A lone tyrosine is the only aromatic residue in this site on the head-tail connector protein from Clostridium paraputrificum. Nearby, helices present aliphatic side chains edged with charges. Every structure and binding effect here is a computational prediction, with no experimental measurement behind it.

Target sequence: MNIPKELIEEIKDYLNVYDEKDEVIENIILEAQIYIDTTVGEAYKNNEKKSRLAKVLLKKLCSDLYDNRSMNITSQVKRDTIAQTILDALSLESEGEYV

The starting design is an 80-residue minibinder: SRELEFLKELLKALDDRDLKAALKVLKKNGIKSEEDFKKMMKAVFSDEDFDVEEFGEDEDFIDDLADIIFEAIKKVEKNQ

That tyrosine is the target's Y14. The binder approaches the site with its first, third and fourth helices and a loop. Each candidate changes the working design, the best binder so far, and is compared with it.

## Candidate 1: D67W

D67W is predicted to be very damaging. The aspartate, on the binder's fourth helix, forms a salt bridge with target K49. Tryptophan adds bulk and removes that charge, which may explain why the model cannot settle the binder in place.

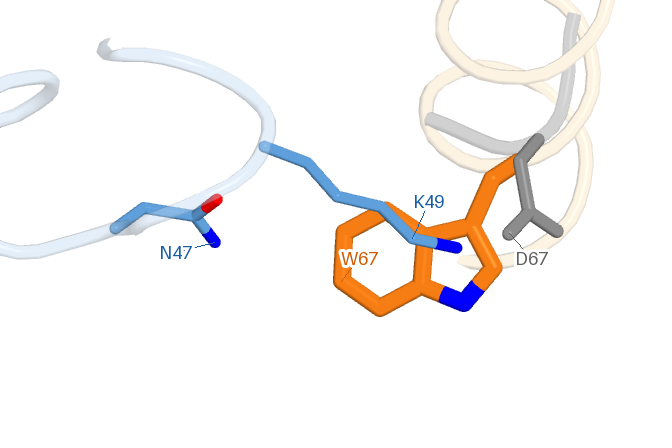
D67W overlaid on the earlier pose near target N47 and K49, with the old side chain gray, the new one orange and target residues blue. Throughout, dashed lines are the polar contacts of just the one model drawn; the text follows the consensus of the predictions, so the two can differ.

## Candidate 2: L11Y+R17T+D64E

Predicted affinity falls sharply with L11Y+R17T+D64E. Originally, L11 lies against target Q84 and T85, R17 grazes target S91, and D64 pairs with target R52. The candidate has no reliable placement, and no single change can be blamed.

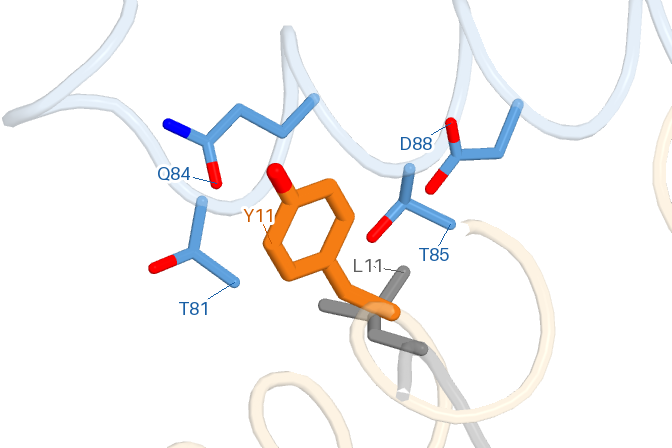
L11Y beside target T81, Q84, T85 and D88.

## Candidate 3: F45M+L65M+K75N

F45M+L65M+K75N is a far poorer predicted binder. F45 covers target I82, L65 meets target L53, T85 and I86, and K75 hydrogen-bonds to the backbone of target S94. With all three replaced, the binding position becomes uncertain.

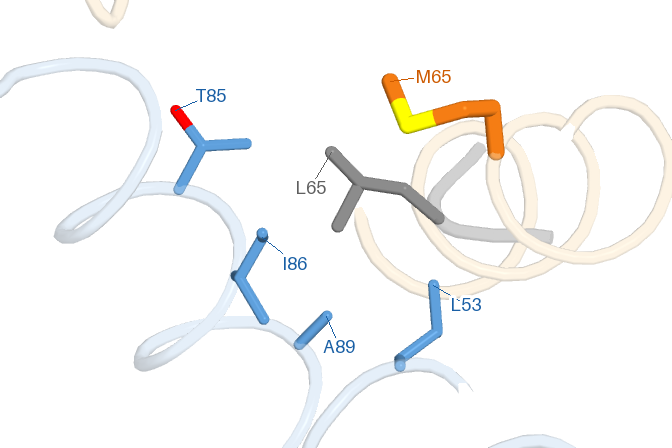
L65M among target L53, T85, I86 and A89.

## Candidate 4: F45L

F45L is predicted to boost binding. On the binder's third helix, phenylalanine rests on target I82, whereas leucine only brushes it. The lighter contact does not explain the gain, though the ring is evidently dispensable. F45L enters the working design.

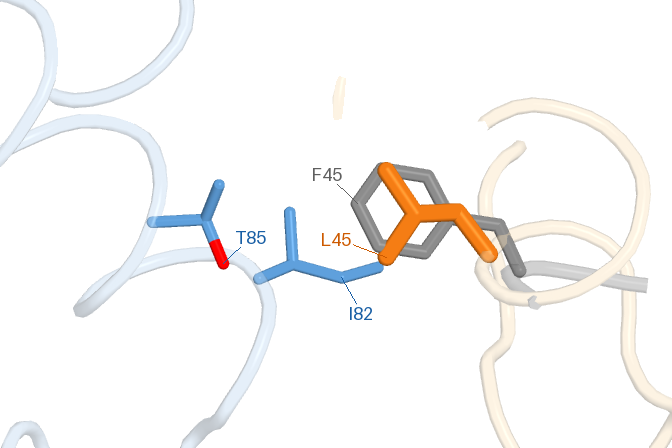
F45L near target I82 and T85.

## Candidate 5: E54Y

With E54Y, the binder is much less likely to bind, by the model. This loop glutamate makes a salt bridge with target K60 and a backbone hydrogen bond to target Y14. Tyrosine cannot supply the charge, and no dependable pose emerges.

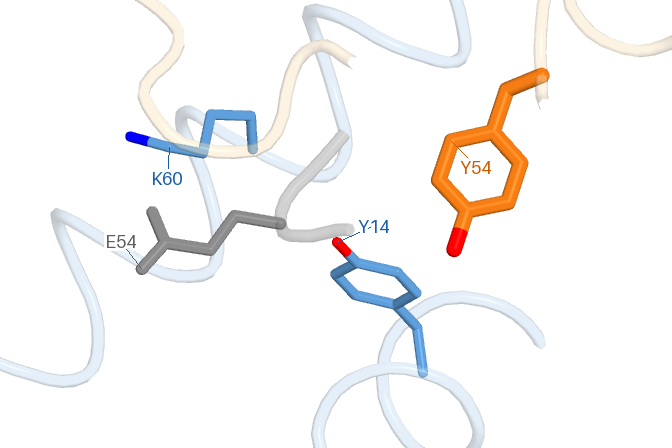
E54Y overlaid on the earlier pose beside target Y14 and K60.

## Candidate 6: E54G

E54G is predicted to diminish binding greatly, and it too leaves the placement unresolved. Glycine removes the side chain and may loosen the loop. Since large and tiny replacements both lose, the missing charge opposite target K60 is a plausible common cause.

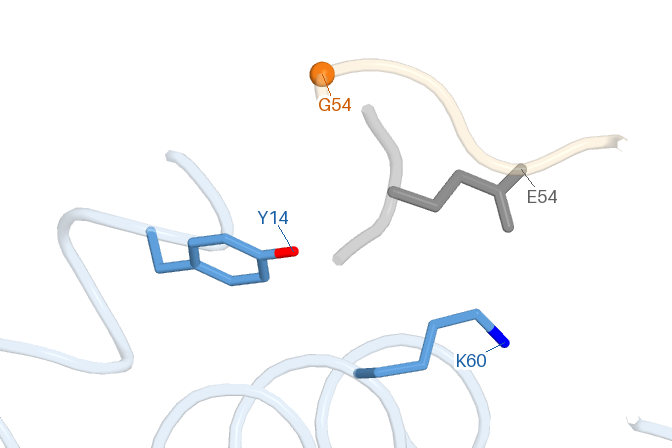
E54G overlaid on the earlier pose beside target Y14 and K60.

## Candidate 7: V52Y

V52Y brings a steep fall in predicted affinity. The loop valine skims target I82, while tyrosine finds no lasting contact. Binder L65 also loses target I86, and binder I69 loses target A89, suggesting that the ring disturbs the wider fit.

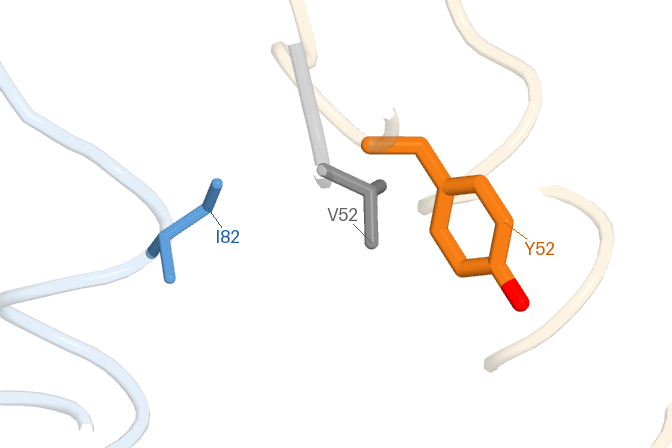
V52Y near target I82.

## Candidate 8: F61V

F61V is predicted to be severely damaging. From the fourth helix, phenylalanine spans target L53, V56, I82 and I86, but valine reaches only V56. Binder E48 picks up I82, yet the hydrophobic patch probably remains underfilled.

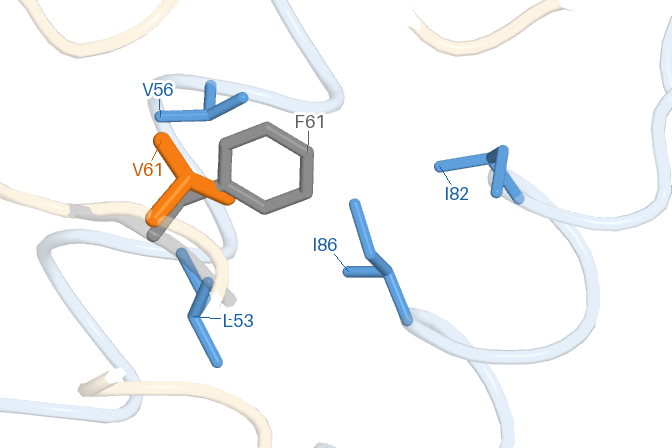
F61V facing target L53, V56, I82 and I86.

## Candidate 9: F55L+L65Y+I68D

F55L+L65Y+I68D makes a much poorer predicted binder. Between them, the original residues cover much of the target's nonpolar face, including L53, V56, I82, I86 and A89. The binder shifts to a different pose in which none of the replacements holds a consistent contact.

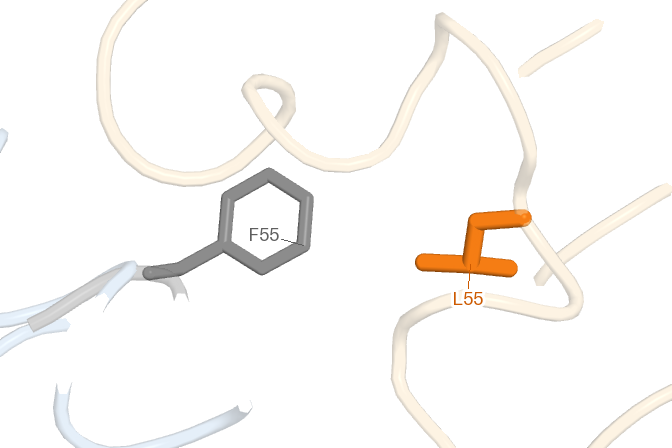
F55L, with the old binder overlaid on the new pose and no target residue close enough to draw.

## Candidate 10: F55H

Predicted affinity drops heavily with F55H. The loop phenylalanine lies across target V56, K60, I82 and I86. Histidine is smaller and more polar, presumably a poor match for this greasy surface, and the model finds no convincing arrangement.

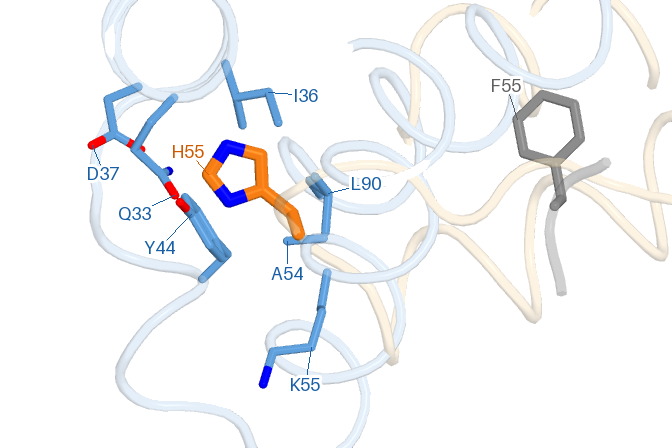
F55H overlaid on the earlier pose, with target residues including Q33, I36, Y44 and L90.

## Candidate 11: L11K+D47S+I68V

L11K+D47S+I68V is predicted to be advantageous. On the first helix, K11 gives up leucine's contact with target T85 but adds a hydrogen bond to target Q84. Loop position 47 has no persistent contact before or after. V68 keeps target K50 and A89 while trading K49 for L53, and binder E71 gains a salt bridge with K49. All three changes carry forward, with the credit unresolved.

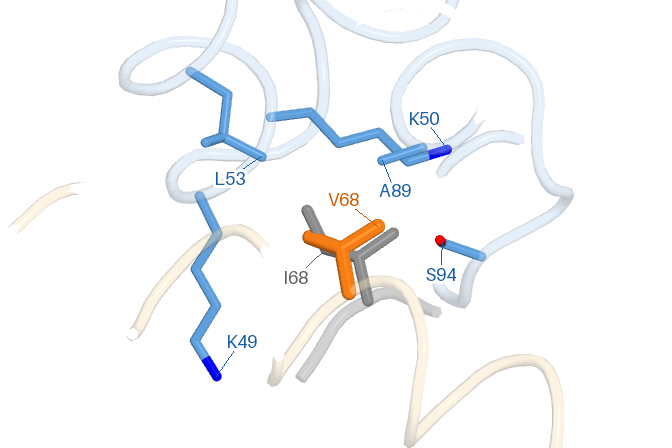
I68V among target K49, K50, L53 and A89.

## Candidate 12: L19V+F61L+V68A

L19V+F61L+V68A is far less likely to bind, by the model. Each change shrinks a hydrophobic side chain: L19 at the edge of target L92, F61 over the central patch, and V68 against target L53 and A89. The combined loss of bulk may be why no pose is trustworthy.

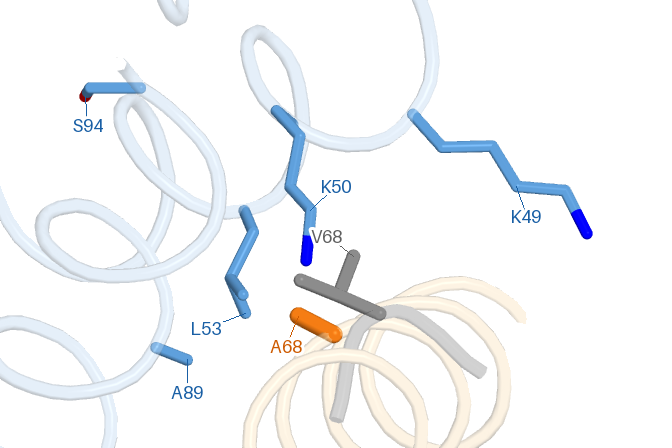
V68A near target K50, L53 and A89.

## Candidate 13: V68L

V68L is predicted to be tolerated, with essentially no difference. Leucine retains target K50 and A89 and swaps L53 for K49, while binder D64 also loses L53. Either branched side chain seems to fit, and the working design keeps valine.

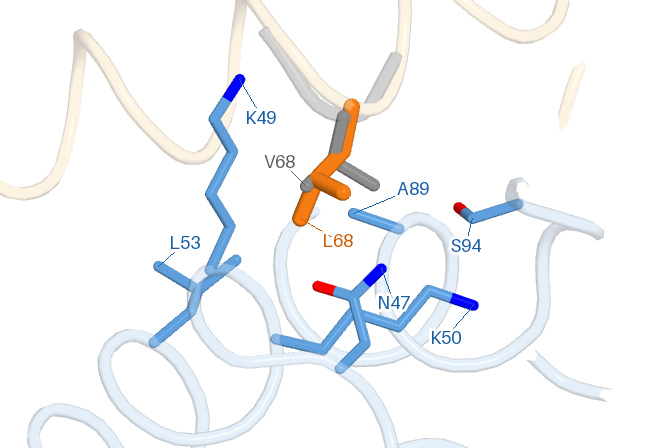
V68L among target K49, K50, L53 and A89.

## Candidate 14: S47D+D64F+V68L

S47D+D64F+V68L is predicted to diminish binding sharply. D47 now touches target I82, and L68 lacks valine's contacts with target L53 and A89. F64 lies against target R52 but cannot keep the salt bridge, and binder E54 loses its own with target K60. Since V68L alone is neutral, suspicion falls on the other changes or the combination.

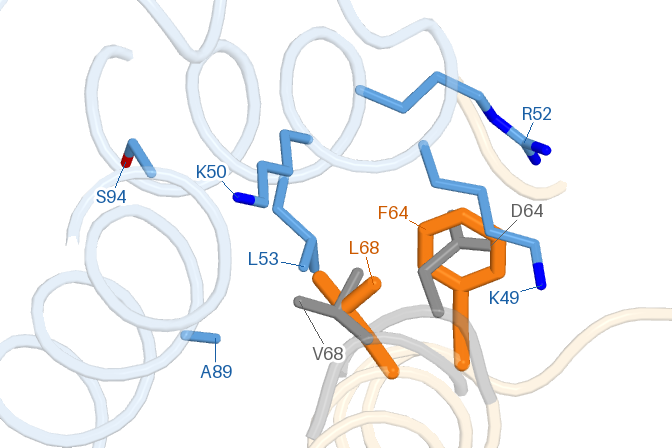
V68L and D64F beside target K49, K50, R52 and L53.

## Candidate 15: R17L

Predicted affinity holds about level with R17L. The loop arginine has a salt bridge with target D88 and a hydrogen bond to target S91, while leucine merely grazes target L92. Those polar links apparently add little net benefit, perhaps because water competes for them. Arginine stays.

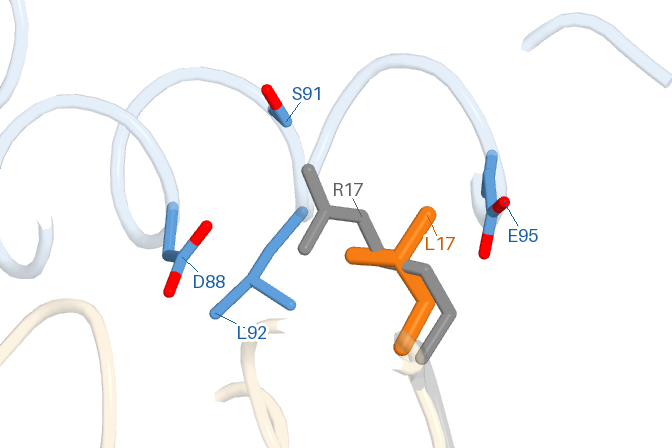
R17L near target D88, S91 and L92.

## Candidate 16: F55V

F55V is a poorer predicted binder. Phenylalanine here reaches target V56, K60, D80, I82, A83 and I86, and valine retains only V56. The salt bridge from binder E54 to target K60 also disappears, so the ring may help position the whole loop.

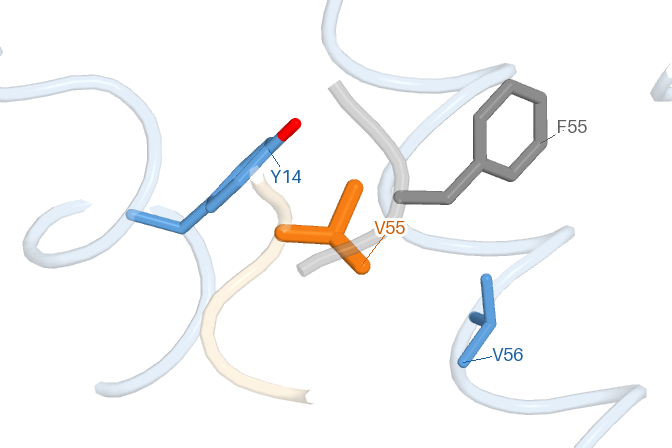
F55V near target Y14 and V56, with the old binder overlaid on the new pose.

## Candidate 17: L7Y

L7Y is predicted to boost binding. On the first helix, tyrosine preserves leucine's contact with target T81 and adds a hydrogen bond to target T85, while binder R17 settles against target D88. A hydroxyl-tipped ring plausibly suits threonines, which are partly polar and partly nonpolar. L7Y joins the working design.

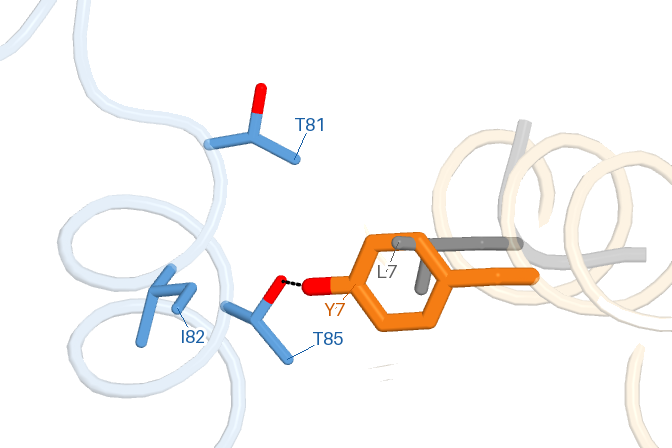
L7Y beside target T81, I82 and T85.

## Candidate 18: F55P+D67Y+K75H

Predicted affinity falls a long way with F55P+D67Y+K75H. Of phenylalanine's partners, P55 keeps only target V56. Y67 touches target K49 without the salt bridge, and binder E54 loses its pairing with target K60. Unlike the lysine it replaces, H75 contacts target E95 and hydrogen-bonds to the backbone of target G96, which apparently does not compensate.

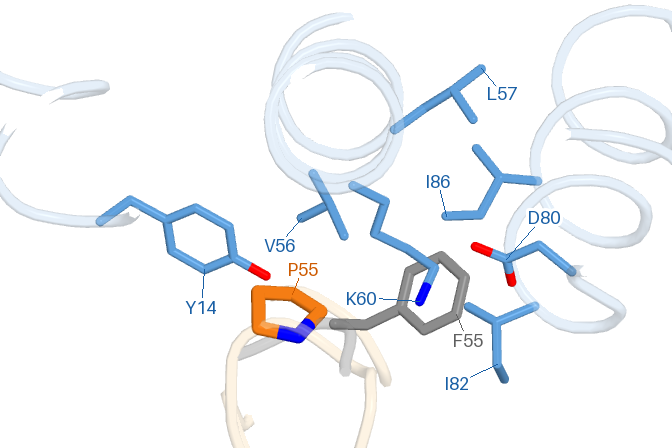
F55P near target V56, K60, I82 and I86.

## What this target wants

The best design is candidate 17, carrying L7Y+L11K+F45L+D47S+I68V. It is a far better predicted binder than the start, and its interface is modelled with confidence.

Final sequence: SRELEFYKELKKALDDRDLKAALKVLKKNGIKSEEDFKKMMKAVLSSEDFDVEEFGEDEDFIDDLADVIFEAIKKVEKNQ

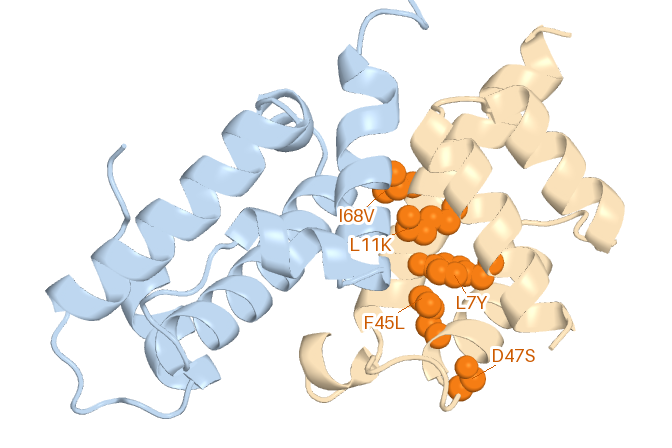
The final complex, with the target pale blue, the binder pale orange and side chains that differ from the start as orange spheres.

The predictions favor a well-filled hydrophobic center. Binder F55 and F61 spread their rings over target V56, I82 and neighbors, with L65 alongside. Leucine is preferred to phenylalanine at binder position 45, and valine or leucine suits position 68.

Around that center, they favor acids facing the target's basic residues: E54 with K60, D64 with R52, and D67 and E71 with K49. Single changes support this at positions 54 and 67. On the binder's first helix, tyrosine at 7 suits target T81 and T85, and lysine at 11 hydrogen-bonds to target Q84, though its benefit is never isolated. Position 17 accepts arginine or leucine.

By the model, the changes to avoid are smaller or more polar side chains at binder position 55, shrinking 61, a bulky ring at 52, and removing the negative charge at 54 or 67.